Substitutions in a nanobody designed against PqqD

The target was coenzyme PQQ synthesis protein D (PqqD) from Bacillaceae: MKMLSVDKLSMETTIVQSPGNIISDMDGETVMISIDNGKYYNLGTIGGHIWKSIKIPITINKLISKLTSEFDVEISECQQEVIPFLEQLLNENIIKIEKGL

The starting binder was a 126-residue nanobody: EVQLVESGGGLVQAGGSLRLFCAASGFTFRNYIFAWLRQAPGKRREWVADISIGGSTNYADSVKDRFTISRDNAKNTVSLQMNSLKPEDTAIYFCARTLGIIDTDDGSPILTAPYWGQGTQVTVSS

The two are predicted to dock like this:
Amino acid sequence: MKMLSVDKLSMETTIVQSPGNIISDMDGETVMISIDNGKYYNLGTIGGHIWKSIKIPITINKLISKLTSEFDVEISECQQEVIPFLEQLLNENIIKIEKGL
Amino acid sequence: EVQLVESGGGLVQAGGSLRLFCAASGFTFRNYIFAWLRQAPGKRREWVADISIGGSTNYADSVKDRFTISRDNAKNTVSLQMNSLKPEDTAIYFCARTLGIIDTDDGSPILTAPYWGQGTQVTVSS
């Protein structure tokens, strides 16, 4: 029996950047090249802020609070956008889950 | 409430032109990347074009030089000008809003947090 995936994101999940990506800021959009994946990423403006905010491990709850204060958006709307974005980045292995201390 | 409403579809003869519009509301338009995708009968949804926040554009090889994506931040609209239409362009066309795009230069890009419109039908008769 295969173990269930533990990559499910919750508000208490801690995330951080994976190493090995090349980052450029192009007129407020964050552009990234993953050497390991051989892929090009345009994270946009909001995605770029998310990326920069997870340079040091942070819980999704705290990330949401930071973003809502910066972008004047409702918490529920922020969750609806940020969670799928993080899940896609996690699937690409350019971010990772920290399992706590 | 986030909304994307596509319009401008219809029936057109091969060689003709159409202009699609995507009206956006309920969010800060200038903070997002936009794309057009299409779904032909019996096929998977495929990427057609995208436009970055700074206005940089990318196109699928099948539509390059015939289609032009544009955005108007003042009117909160995305447009797709489609020229020299072929029967193969027959599809439902979807406007999408996204935070980011992965691998946009050489293949089918992935939209990292897409929100989709309902689509508009384009039918090109021979």

Residues are numbered sequentially along each chain, not by an antibody scheme. The site on the target combined a helical face, bearing nonpolar I46 and F85 alongside E81 and Q88, with strands carrying E29 and Y40 to G44. The nanobody's CDR1 loop lay mainly against the helices, CDR2 gathered around target E29, and CDR3 spanned helices and strand. All structures and effects on binding here were computed, not measured. The starting design served as the current lead until something outranked it.

In trial 1, I33R+I53H+T112G seemed unfavorable to predicted binding. R33 traded packing on target N42 for a salt bridge to E29, H53 only grazed the target, and G112 exchanged packing on target F85 and Q88 for a backbone hydrogen bond to Q88. The binder shifted, gaining some contacts but losing the hydrogen bonds from S52 and G54 to target E29. The new salt bridge may not have repaid that disruption.

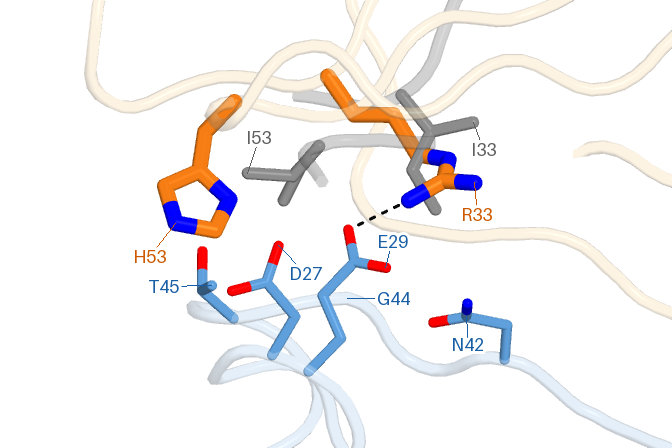
I53H and I33R near target E29, N42 and T45, with old side chains gray, new ones orange and target residues blue. Throughout, dashed lines are the polar contacts of just the one model drawn; the text follows the consensus of the predictions, so the two can differ.

The computed verdict on Y32V, in trial 2, was reduced binding. The tyrosine had packed against target I46 and E81 and hydrogen-bonded to E81. Valine has neither the reach nor the hydroxyl, a likely explanation, although the variant could not be placed reliably.

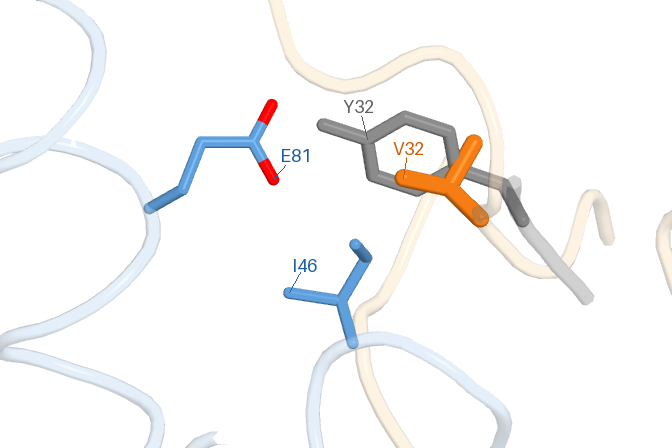
Y32V beside target I46 and E81.

The takeaway for I33Q+S52Q+I101H, in trial 3, was that predicted binding deteriorated. I33 had packed on target N42, I101 had paired with its backbone, and S52 had hydrogen-bonded to target E29. The new arrangement was uncertain, and no single substitution could be blamed.

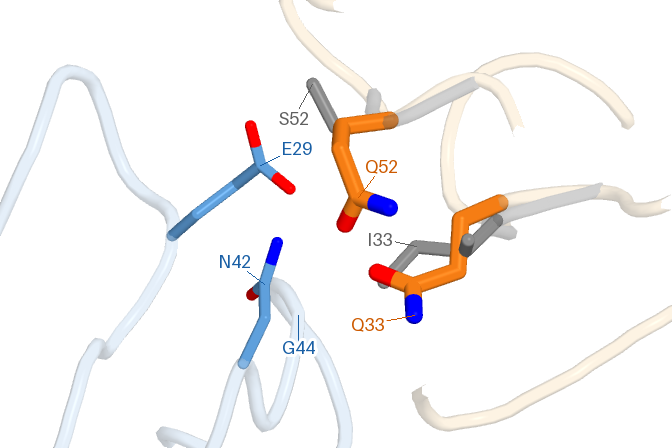
I33Q and S52Q, laid onto the earlier design's pose, near target E29, N42 and G44.

When trial 4 introduced I53L+G100R+I102Y, the modelled complex was far weaker. I53 had rested on target E29, G44 and T45, and I102 on target Y41, Q88 and E92, while G100 had skimmed the strand. Two larger side chains may have crowded CDR3, but no dependable structure showed this.

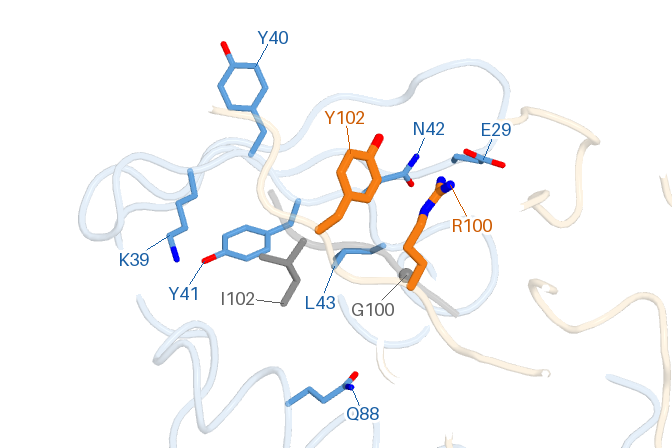
I102Y and G100R near target Y41, N42, L43 and Q88.

Trial 5 set I53Y against the current lead, and the prediction was weaker binding. Tyrosine still packed on target E29, but lost the backbone hydrogen bond to it and the packing on target G44 and T45. The ring probably fitted this spot less well than compact isoleucine.

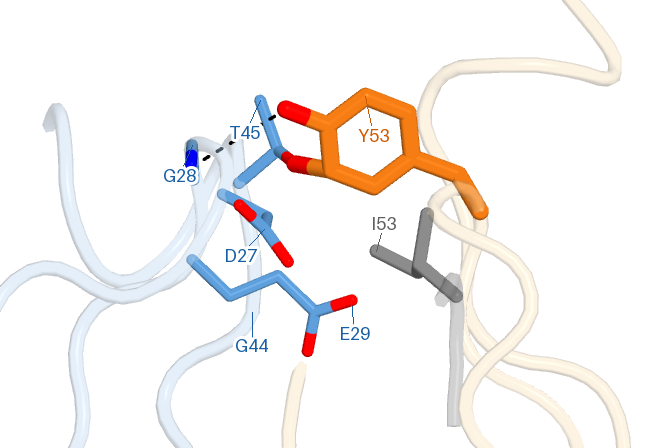
I53Y beside target E29, G44 and T45.

In trial 6, I33N+L99R+D103L appeared strongly unfavorable to predicted binding. I33 had touched target N42, L99 had covered target I46 and F85, and D103 had paired with the backbone of target Y40. Burying a charge against nonpolar residues is usually costly, though with three changes and no settled pose, arginine was only a suspect.

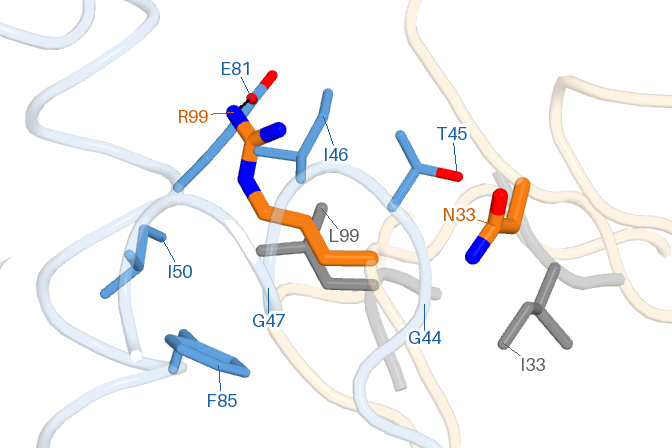
L99R and I33N near target I46, E81 and F85.

For N31F+G54K+I110S, in trial 7, the computed verdict was greatly reduced binding. N31 had packed on target I46 and I110 on target Q88, while the G54 backbone had hydrogen-bonded to target E29. Lysine might have complemented that glutamate, but glycine permits backbone shapes the loop may have needed. The variant's geometry remained unresolved.

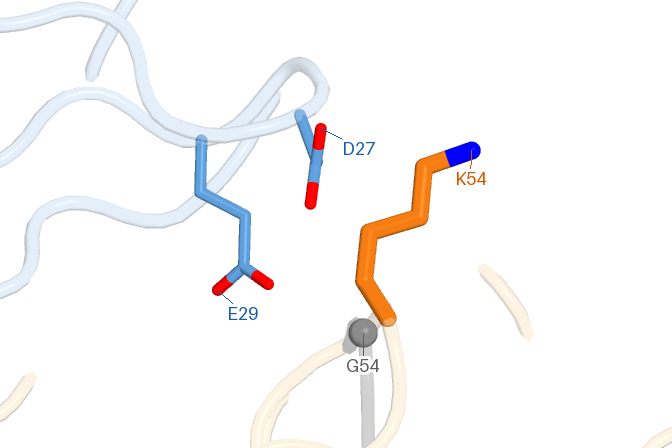
G54K near target D27 and E29.

The takeaway for S52M, in trial 8, was that predicted binding held about steady. Methionine gave up serine's hydrogen bond to target E29 and packed on target N42, which I33 stopped doing. The gains and losses apparently cancelled, and the current lead kept its serine.

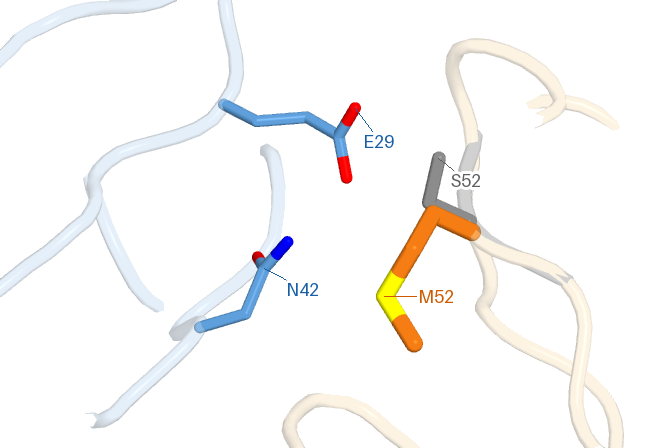
S52M with target E29 and N42.

When L99N was introduced in trial 9, the complex was predicted to be far weaker. No reliable pose emerged, but asparagine is a polar replacement for a leucine that had lain on target I46 and F85. This lone substitution suggested that the patch needed a hydrophobic partner, consistent with the earlier combination containing L99R.

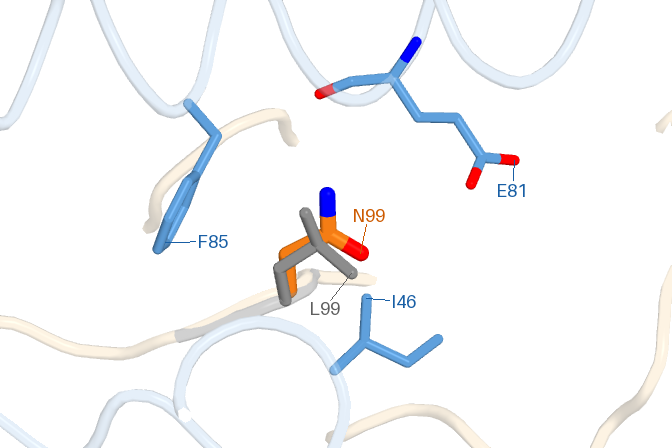
L99N near target I46, E81 and F85.

Trial 10 compared N31L+Y32N+I33N with the current lead, and modelled binding was far weaker. The original trio had touched target I46, E81 and N42, whereas the new contacts could not be established. Losing Y32 plausibly contributed, given the result for Y32V.

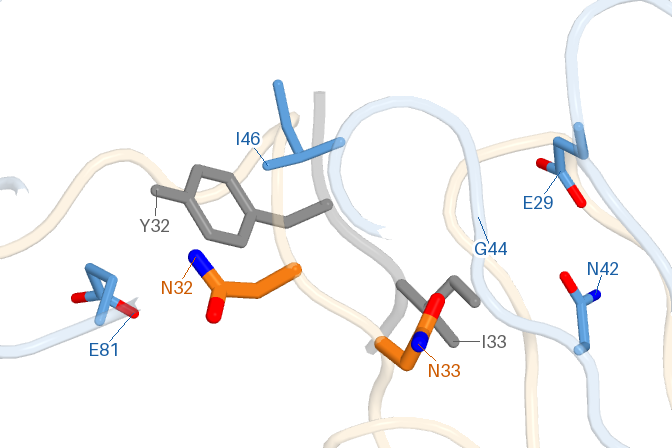
Y32N and I33N near target N42, I46 and E81.

In trial 11, D103V+T104I+P114R seemed unfavorable to computed binding. Of the three, only D103 had made a steady contact, a backbone hydrogen bond with target Y40 that valine could in principle retain. With the variant's position uncertain, the contacts did not explain the loss.

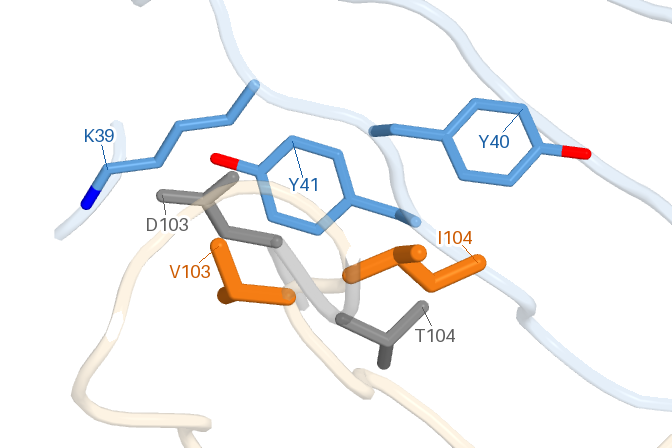
D103V and T104I beside target K39, Y40 and Y41.

The verdict on I110Y, in trial 12, was reduced predicted binding. Tyrosine preserved isoleucine's packing on target Q88 and added a hydrogen bond to it. The contacts therefore left the result unexplained, a reminder that an extra hydrogen bond need not be a net gain.

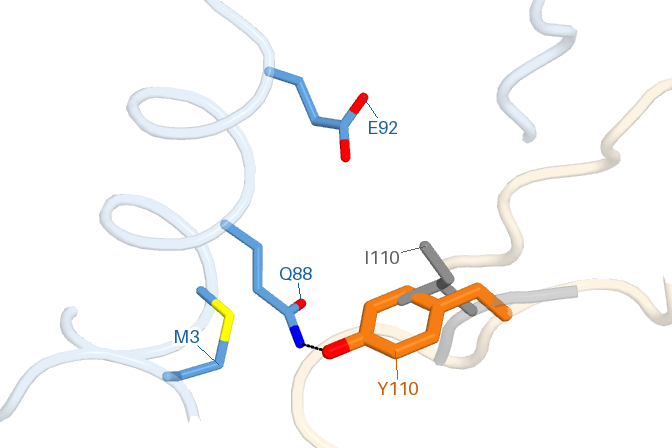
I110Y near target M3, Q88 and E92.

The takeaway for T28P+G100P+T104F, in trial 13, was that modelled binding deteriorated sharply. T28 and T104 had made no lasting contacts, and G100 had only brushed target N42 and L43. Proline restricts the backbone and might have distorted CDR3 between L99 and I101, but there was no trustworthy pose, and its effect was not isolated.

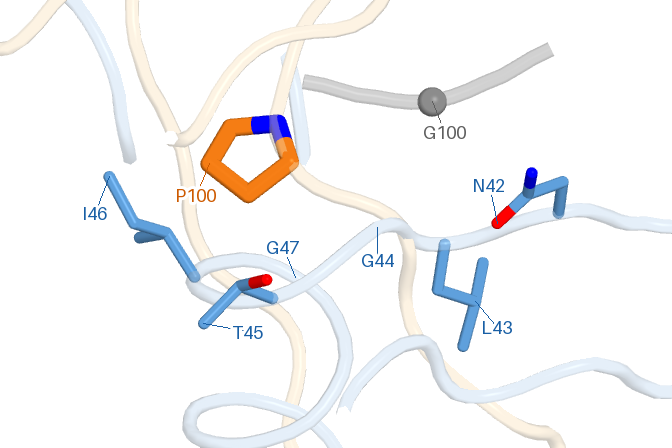
G100P, laid onto the earlier design's pose, near target N42, L43 and G44.

When trial 14 introduced N31Y, the predicted complex was tighter. Asparagine had packed on target I46 alone, whereas tyrosine also reached target F71, and binder L99 gained packing on target E81. The aromatic ring probably extended coverage of the nonpolar surface. This variant became the current lead.

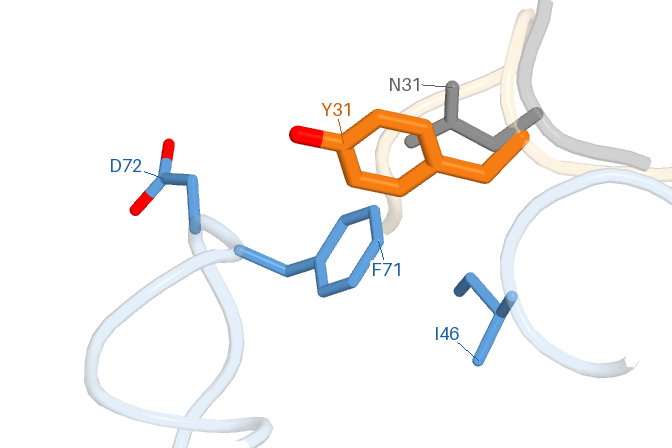
N31Y beside target I46, F71 and D72.

Trial 15 set G100L against the current lead, now carrying Y31, and computed binding was weaker. Where glycine had hardly made contact, leucine packed on target Y41, L43, F85, Q88 and L89. Binder I102 also reached target K39, but T112 and A113 both lost their packing on target F85. Filling the space may have displaced more useful contacts.

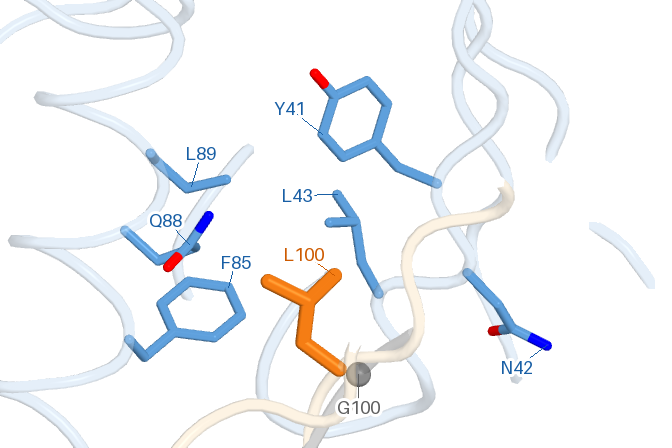
G100L among target Y41, L43, F85, Q88 and L89.

In trial 16, D103T+T104D+D105P appeared favorable to predicted binding. T103 kept the backbone hydrogen bond and packing that aspartate had made with target Y40. Positions 104 and 105 had lacked steady contacts, but D104 now packed on target K39, as did I102, and P105 lightly touched target G38. An acid near lysine and a stiffer loop could both have helped, though their effects were not separated. All three substitutions entered the current lead.

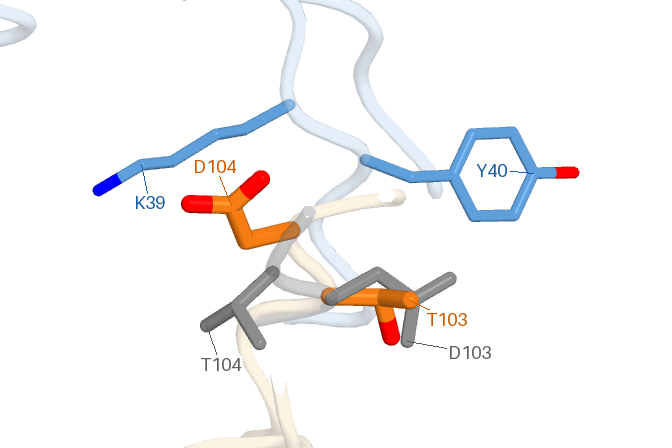
D103T and T104D beside target K39 and Y40.

The computed verdict on I53T, in trial 17, was reduced binding. Threonine retained the backbone hydrogen bond and packing with target E29 and added hydrogen bonds to target E29 and T45. Like tyrosine, however, it lost the packing on target G44 and T45, which seemingly mattered more.

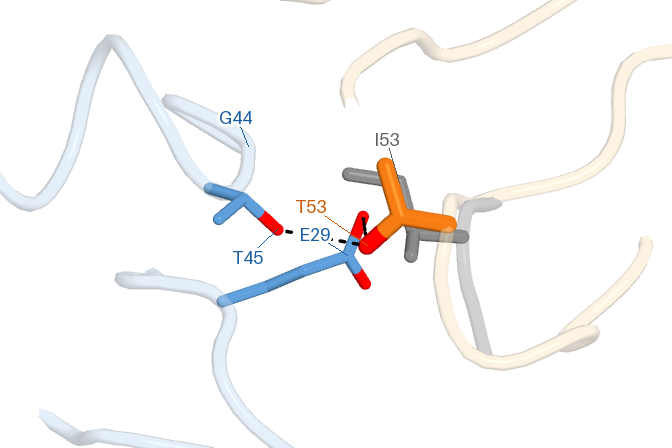
I53T beside target E29, G44 and T45.

The best design overall carried N31Y+D103T+T104D+D105P: EVQLVESGGGLVQAGGSLRLFCAASGFTFRYYIFAWLRQAPGKRREWVADISIGGSTNYADSVKDRFTISRDNAKNTVSLQMNSLKPEDTAIYFCARTLGIITDPDGSPILTAPYWGQGTQVTVSS

Its predicted binding was far better than that of the starting design, and its interface was modelled with moderate confidence.

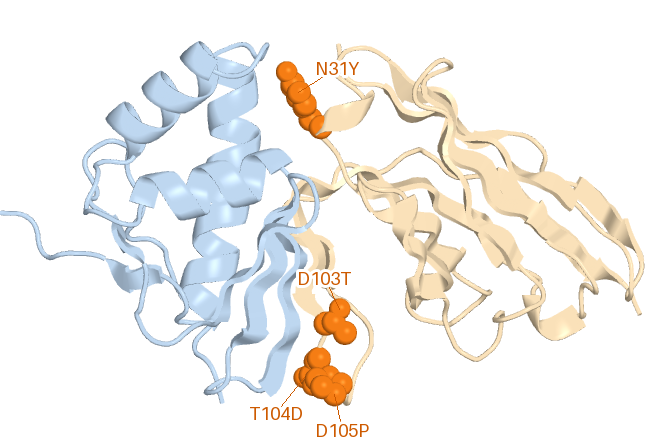
The final complex, with the target pale blue, the binder pale orange and side chains that differ from the start as orange spheres.

On the target's helical face, the predictions favored aromatic and nonpolar partners: binder Y31 over target I46 and F71, Y32 hydrogen-bonded to target E81, and L99 on target I46 and F85. Binder R97 formed a salt bridge with target E81, while T112 and A113 also covered target F85.

Along the strands, they favored backbone hydrogen bonds supported by close packing. Binder I101 and T103 paired with target N42 and Y40, respectively, and I102 lay across target K39, Y41, Q88 and E92. The binder's T103, D104 and P105 were favored as a group. Near target E29, isoleucine remained the best residue tried at binder position 53, while position 52 tolerated either serine or methionine.

The predictions argued against making binder position 99 polar, shrinking Y32, placing tyrosine at 53 or 110, or enlarging G100, and more tentatively against replacing G54. They also cautioned against trading established packing on target G44, T45 or F85 for additional hydrogen bonds or bulk.